# Shaping a nanobody against 3-oxoacyl-ACP reductase

Target, a bacterial 3-oxoacyl-ACP reductase: MSTGPLLQDQTAVVTGGSRGIGRSIVLTLASQGAKVTFLYCSNQVAADHTLKEAADLGLNVEAKQVDVRDAAACEEAVEEIAEQNDKIDILVNSAGIIRDNILGLLSKEDVEEVLTTNVIGVFNILRPVIPFMVSRRKGKIINISSVAGEKGGRGQTNYAASKGAINALTKALAVELAPRNIRVNCVAPGVIETEMSETIRQQAGDVVQSRILLGRFGQPEDVANAVLFFASGLSDYITGQVLHVDGGFKMS

Starting nanobody, numbered sequentially along its chain: QVQLQESGGGLVQAGGSLRLSCAASGRSIVLFTLGWYRQAPGKERELVATINPYEDPKYADSVRGRFTIARDNAKNTVYLQMNSLNPEDTAVYYCNAFLRTAKEGLIYNYWGQGTQVTVSS

Predicted complex (target, then binder):
Amino acid sequence: MSTGPLLQDQTAVVTGGSRGIGRSIVLTLASQGAKVTFLYCSNQVAADHTLKEAADLGLNVEAKQVDVRDAAACEEAVEEIAEQNDKIDILVNSAGIIRDNILGLLSKEDVEEVLTTNVIGVFNILRPVIPFMVSRRKGKIINISSVAGEKGGRGQTNYAASKGAINALTKALAVELAPRNIRVNCVAPGVIETEMSETIRQQAGDVVQSRILLGRFGQPEDVANAVLFFASGLSDYITGQVLHVDGGFKMS
Amino acid sequence: QVQLQESGGGLVQAGGSLRLSCAASGRSIVLFTLGWYRQAPGKERELVATINPYEDPKYADSVRGRFTIARDNAKNTVYLQMNSLNPEDTAVYYCNAFLRTAKEGLIYNYWGQGTQVTVSS
């Protein structure tokens, strides 16, 4: 729920901002007064759509094409953003992919691509961002994991491993950066109505929905609102936490 | 493409203090590990202190407790506060900025021209 310009004069970087949850995060943070630069890998059409929606709403949003798997490109982009914007106050790591299959049928590539994008890619962005936050003794880092990291189901071993790693990374980094006045938290979405979850919703929707205490799938905005809370001063005494935004989703 | 310019050297009596400054231009030093080295006549250049991007300092044993390195990223500058100086600290002091980039094999390693520090007995 918006309470006005919670992020006035702040600058944010959002990975995976071209569609789905990441797009909603971009728009939500910018609507609260932040200048947002989002990163996207290859989908120029989706990135252009996010930019157009932001422009139609009068929001301050820019895009940079960066594959988070490319450590050198990440470093260069972060340095450019920090120079252009004078600072980086907020980092949201929302880039990720899914390559579901039962373990016995996962290819080497299915495992490597998921781990490289969802885990190594987060390191590639964190490493160059953190010195800029340390320099100013100010920063909010929000990682997007998934309930699969704790409650993973059939066909999700690689994805669940990657998101469990993000939960663990969040806690360890929070310990490391607390002396530097930087908070590190994680939002773990449940089943959210996006293109990424469409197959599950079509194939097992009634069963999955029955396991959600609130009786409905989440929307990207439900996740973005939790990210806004962690990005704002309202959460200054919160660090190292993993917040499930899942409607009370449970595993039976 | 980074230029480093030291200042603050000079002549001082034993027991005195000096503060060296090193201003960087051409590029932000935020990602760099910054350092001070010194070279006395007839000796090889030796490390005095470094400070990494997390502002964690490291000191040579000979200066620990007497020298303090600090960085001011907003001014693109690194400092060396030298207290309790003795004649063995007499040397040319050099500023250094080092970055091993995320690109394999690409290293940036920049040096200043040096500033003379002379400690009289």
């Amino acid at each position: 729920m918006s309470t006005g310009p919670l992020l006035q004069d702040q600058t944010a970087v959002v990975t995976g901002g071209s569609r789905g949850i990441g797009r909603s995060i971009v728009l939500t943070l910018a609507s609260q007064g932040a200048k947002v630069t989002f990163l996207y890998c290859s989908n120029q059409v989706a990135a252009d759509h996010t930019l157009k929606e932001a422009a139609d709403l009068g929001l301050n949003v820019e895009a940079k094409q960066v594959d988070v798997r490319d450590a050198a490109a990440c470093e260069e982009a972060v340095e450019e953003i920090a120079e252009q914007n004078d600072k980086i106050d907020i980092l949201v790591n929302s880039a990720g992919i899914i390559r579901d299959n039962i373990l016995g049928l996962l290819s080497k590539e299915d495992v490597e691509e998921v781990l490289t994008t969802n885990v190594i890619g987060v390191f590639n962005i964190l490493r160059p961002v953190i010195p800029f936050m340390v320099s100013r003794r100010k920063g909010k880092i929000i990682n997007i994991s998934s309930v699969a990291g704790e409650k993973g189901g059939r066909g999700q071993t690689n994805y669940a491993a990657s998101k469990g790693a993000i939960n663990a990374l969040t806690k360890a980094l929070a310990v490391e950066l607390a002396p530097r006045n930087i908070r590190v938290n994680c939002v773990a979405p449940g089943v959210i109505e996006t293109e990424m979850s469409e197959t599950i919703r079509q194939q097992a929707g009634d069963v999955v929905q029955s396991r959600i205490l609130l009786g409905r799938f989440g929307q990207p905005e439900d996740v973005a609102n939790a990210v806004l809370f962690f990005a704002s001063g309202l959460s200054d005494y919160i660090t190292g936490q993993v917040l499930h935004v899942d409607g009370g989703f449970k595993m039976s | 493409q980074v230029q480093l310019q030291e200042s603050g050297g000079g002549l001082v009596q034993a027991g005195g203090s000096l503060r060296l400054s090193c201003a960087a231009s051409g590029r932000s030093i935020v990602l760099f590990t910054l350092g001070w080295y010194r070279q006395a006549p007839g000796k090889e250049r030796e490390l005095v202190a470094t400070i990494n991007p997390y502002e964690d300092p490291k000191y040579a044993d000979s200066v620990r407790g007497r020298f303090t390195i600090a960085r001011d990223n907003a001014k693109n500058t690194v400092y060396l506060q030298m207290n309790s100086l003795n004649p063995e600290d007499t040397a040319v002091y050099y500023c250094n900025a080092f970055l091993r980039t995320a690109k394999e094999g690409l290293i940036y390693n920049y040096w200043g021209q040096g500033t003379q520090v002379t400690v009289s007995s």

All structures and binding effects here are computed predictions that only experiments could confirm.

## Round 1

Is R27K+L31V+A102Y positive, negative or null for affinity, with the starting nanobody as the reference?

Result: Strongly negative, by prediction. In the reference, CDR1's R27 forms a salt bridge with the target's E79, L31 rests against target E79, P131 and F132, and CDR3's A102 meets target A71 and E75. The variant cannot be placed reliably, so no single substitution can be blamed.

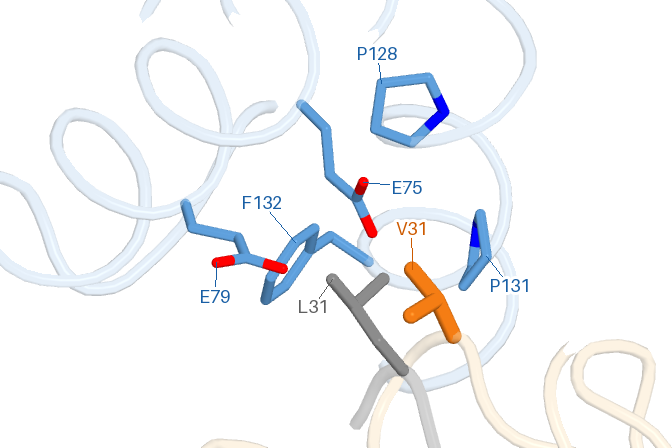
L31V near target E79, P131 and F132, with the old side chain gray, the new one orange and target residues blue. Here and below, any dashes link polar atoms that lie close in one sampled model; some don't hold up in repeat predictions, and the text doesn't count them.

## Round 2

Does Y54D+E55L+D56G in CDR2 affect binding?

Result: It seems to: predicted binding weakens sharply, and the pose becomes uncertain. The substitutions remove Y54's ring, which lies against target I130, and D56's charge, which pairs with target R180. E55 only grazes target S135. Losing nonpolar packing and a salt bridge together may explain the drop.

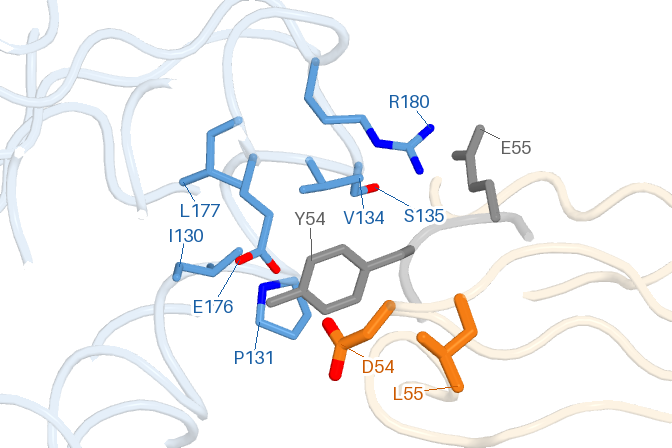
Y54D+E55L overlaid on the earlier pose, near target I130, S135 and R180.

## Round 3

In which direction does R27N+L31H+P53S move binding?

Result: Steeply downward in the model, with no dependable pose. Asparagine lacks R27's charge for target E79. L31 and CDR2's P53 both cover target P131, a nonpolar helical surface that probably suits histidine and serine less well.

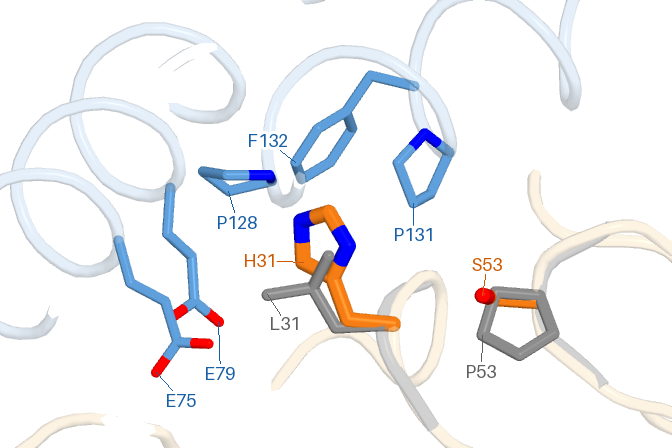
L31H+P53S overlaid on the earlier pose, near target E79, P131 and F132.

## Round 4

Is V30W+Y54I+D56W a better binder than the reference?

Result: No, it is predicted to be far poorer, and its placement is unresolved. CDR1's small V30 sits against target P131 and F132, where tryptophan may not fit. Y54's ring and D56's salt bridge disappear too, leaving the cause open.

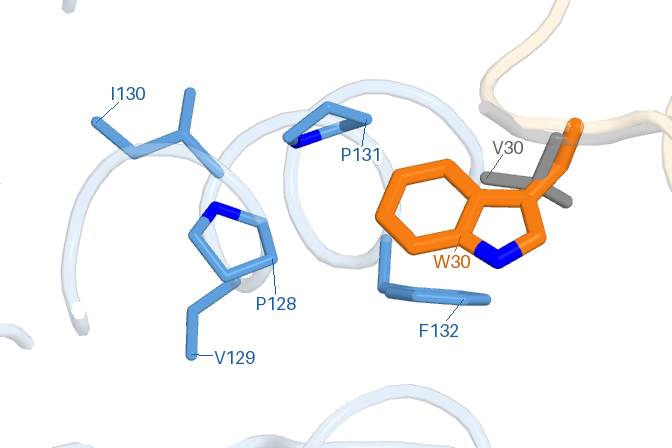
V30W overlaid on the earlier pose, near target P131 and F132.

## Round 5

Is P57T+F98L+L99D positive, negative or null for affinity?

Result: Very negative, the model suggests, with no trustworthy pose. Neither P57 in CDR2 nor F98 and L99 in CDR3 touch the target consistently, so lost contacts do not explain this. Altered loop shape is one possibility.

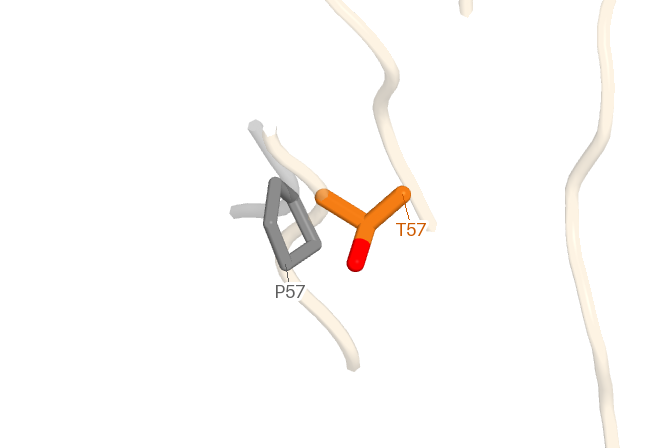
P57T, with no target residue close enough to draw.

## Round 6

Does N52D+P57T+L99N affect binding?

Result: Apparently so: computed binding falls heavily, and the variant finds no clear position. Like the other replaced residues, CDR2's N52 has no lasting target contact. P57T recurs from round 5, so the rigid proline may support CDR2, although it is never changed alone.

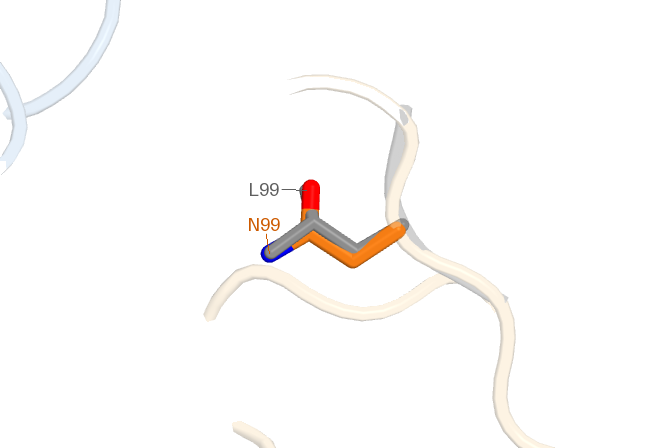
L99N overlaid on the earlier pose, with no target residue close enough to draw.

## Round 7

Which way does S28R+I29V+T101K shift binding?

Result: Upward: predicted binding improves, and this variant becomes the reference. In CDR3, T101 only brushes target E75, whereas K101 lies against it and forms salt bridges with target E75 and E79. In CDR1, R28 reaches lightly toward target A82, E83, D86 and F132, which S28 does not. Position 29 stays out of contact.

Elsewhere, the binder's Y54 gains packing with target P131 and E55 with V134, while L31 loses F132. Added positive charge plausibly suits this acidic surface, but the credit cannot be divided.

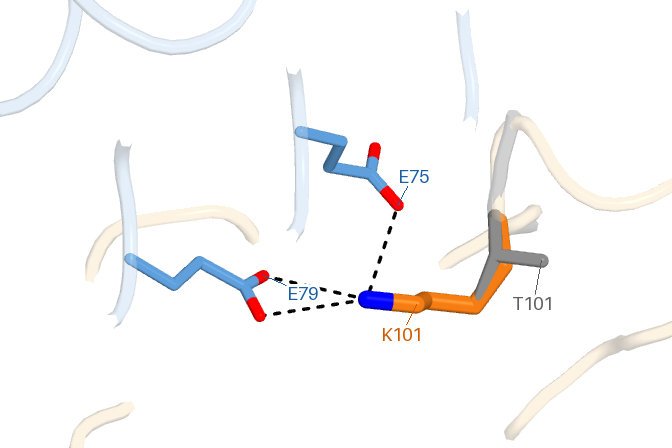
T101K beside target E75 and E79.

## Round 8

Does V30I+E55Y+A102N bind better than the reference?

Result: No, it is expected to bind much more poorly. I30 keeps target F132 but loses P131. Y55 lies against target V134 and S135 but gives up E55's salt bridge with target R137. N102 hydrogen-bonds to target E75 but loses A102's contact with A71.

The binder's R27 also parts from target E79, and Y54 trades target P131 for V134. The larger side chains may be displacing the loops.

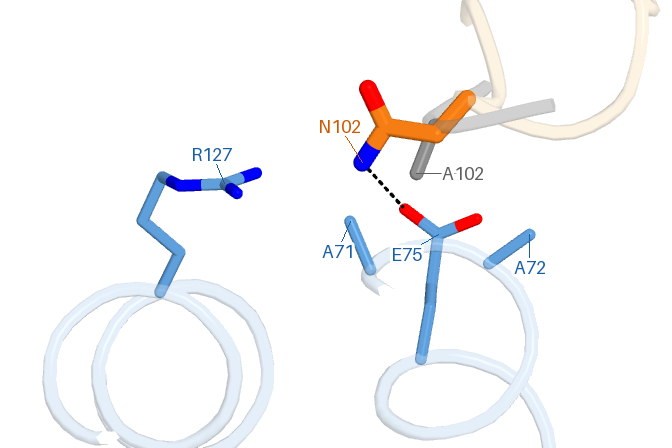
A102N near target A71, A72, E75 and R127.

## Round 9

Is D56Y+F98L+K101T positive, negative or null for affinity?

Result: Positive, by prediction, making this the reference. Y56 only skims target R180, and the restored T101 only skims E75, so the salt bridges from both positions are gone. Position 98 still makes no lasting contact.

Meanwhile, the binder's L31 regains target F132, and Y54 hydrogen-bonds to the backbone of target R127. Better seating may outweigh the lost charge pairs, which are evidently dispensable here. S28R+I29V carries forward alongside D56Y+F98L.

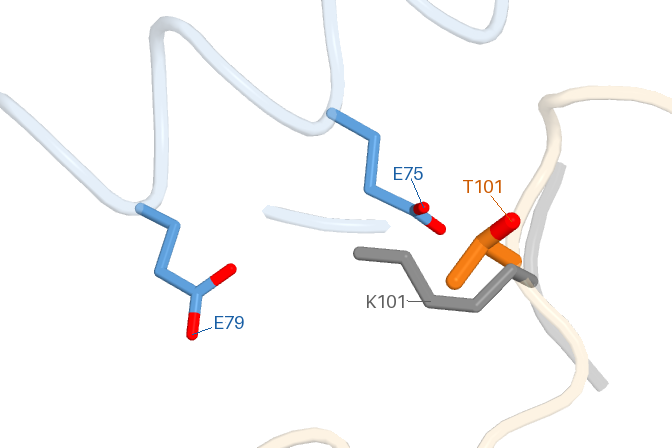
K101T beside target E75 and E79.

## Round 10

Does R27P+L99W+T101L change binding?

Result: It appears to: modelled binding drops greatly, without a reliable pose. Proline removes R27's salt bridge with target E79 and constrains the CDR1 backbone. L99 and T101 have little or no target contact, and larger nonpolar replacements may sit poorly near the acidic helix.

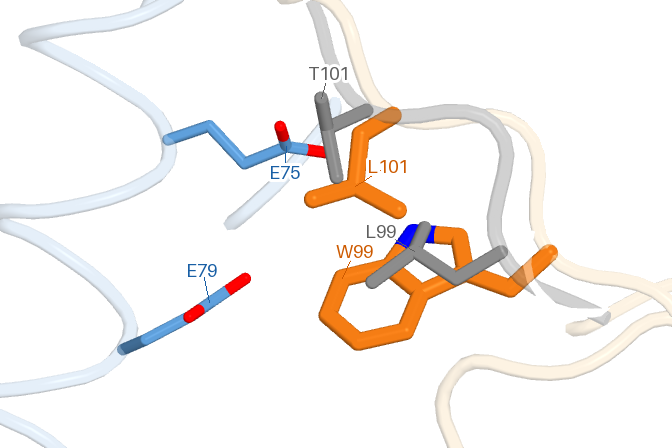
L99W+T101L near target E75 and E79.

## Round 11

In which direction does L31Q move binding?

Result: Far downward, by prediction. L31 nestles among target E79, P128, P131 and F132, while Q31 keeps only P128. The binder also loses R27's salt bridge, Y54's hydrogen bond to target R127 and A102's packing against target E75. This lone substitution disturbs all three CDRs, suggesting that leucine's nonpolar shape anchors the interface.

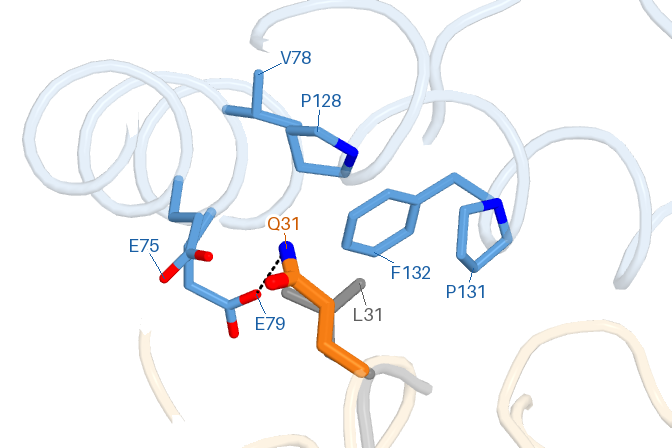
L31Q near target E79, P128, P131 and F132.

## Round 12

Is P53Y+Y54D+A102Y a better binder than the reference?

Result: No, it is computed to be much poorer, with its position uncertain. Tyrosines replace compact residues at target P131 and at target A71, A72 and E75, possibly crowding both sites. Aspartate can reproduce neither Y54's broad packing against target I130 and P131 nor, probably, its reach to target R127.

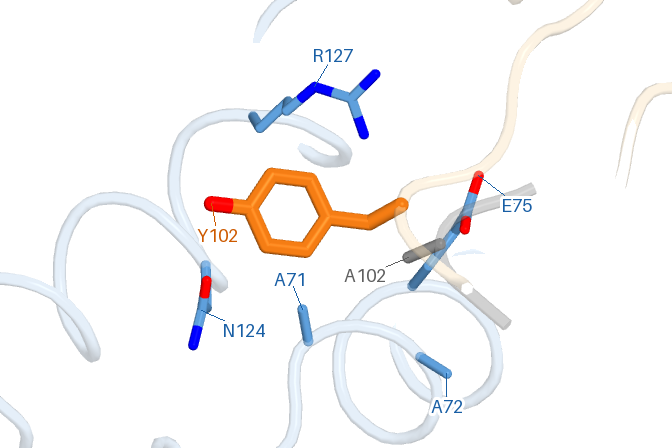
A102Y near target A71, A72, E75 and R127.

## Round 13

Is A102F positive, negative or null for affinity?

Result: Negative, in the prediction. F102 keeps target A71 and A72 and reaches R127, but loses both the packing and the backbone hydrogen bond that A102 makes with target E75. A small side chain probably lets CDR3 approach the helix closely, consistent with the tyrosine and asparagine variants.

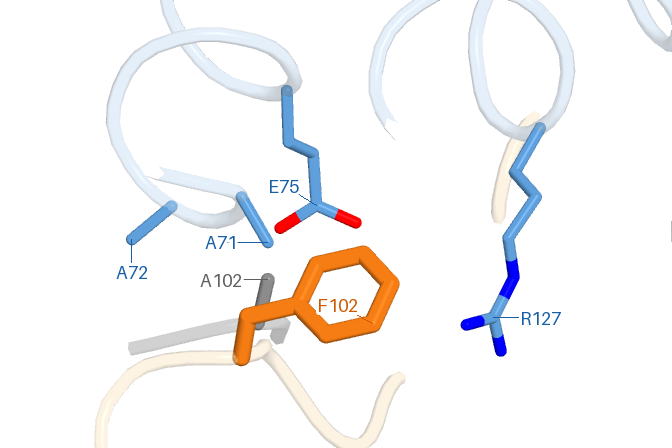
A102F near target A71, A72, E75 and R127.

## Round 14

Does L99H affect binding?

Result: It seems to: predicted binding improves, and the variant becomes the reference. Where L99 makes no lasting contact, H99 hydrogen-bonds to target E75, and the binder's L31 now touches E75 too. Histidine's length and donor geometry may suit this carboxylate. Asparagine and tryptophan can also donate hydrogen bonds but, like aspartate, appear here only alongside other substitutions.

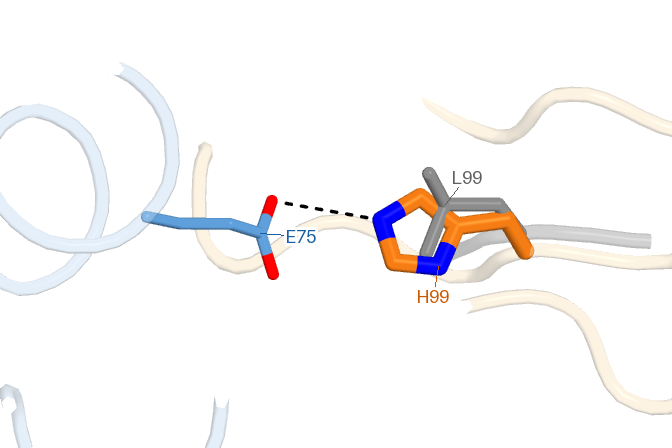
L99H beside target E75.

## Round 15

Which way does P53I shift binding?

Result: Sharply downward, the model indicates. I53 still touches target P131, but the binder's L31 loses target P128, Y54 loses its hydrogen bond to R127, and E55 loses its packing against V134. Proline probably holds CDR2 in a shape that nonpolar contact alone cannot supply.

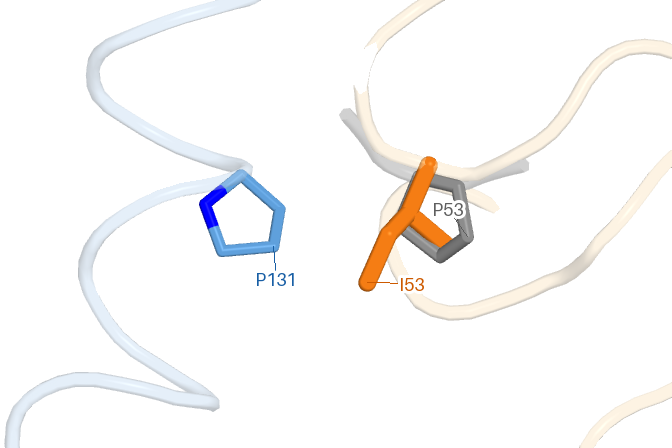
P53I beside target P131.

## The best design

The round 14 variant, S28R+I29V+D56Y+F98L+L99H, is the best overall. It is predicted to bind far better than the starting nanobody, with a confidently modelled interface.

Final sequence: QVQLQESGGGLVQAGGSLRLSCAASGRRVVLFTLGWYRQAPGKERELVATINPYEYPKYADSVRGRFTIARDNAKNTVYLQMNSLNPEDTAVYYCNALHRTAKEGLIYNYWGQGTQVTVSS

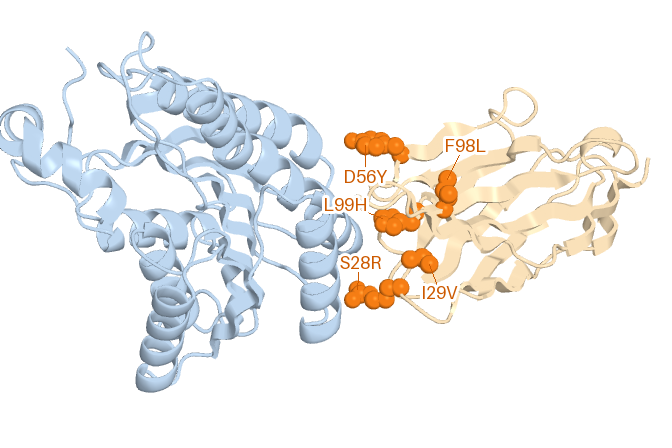
The final complex, with the target pale blue, the binder pale orange and side chains that differ from the start as orange spheres.

## What this target wants

The predictions favor close nonpolar packing around the target's P128, I130, P131 and F132, supplied by the binder's V30, L31, P53 and Y54. Single substitutions support leucine at 31 and proline at 53. Y54 also hydrogen-bonds to the backbone of target R127 and, through its own backbone, to target R180.

Around this patch, the models favor polar partners: binder R27 for target E79, R28 for the backbone of A82, E55 for R137 and H99 for E75. Of these, only H99 is tested alone. A small residue at binder position 102 appears to preserve the backbone hydrogen bond to target E75.

The predictions argue against glutamine at binder position 31, isoleucine at 53 and aromatic bulk at 102. More tentatively, they discourage enlarging V30 or replacing R27, Y54 or P57. Salt bridges from binder positions 56 and 101 look optional.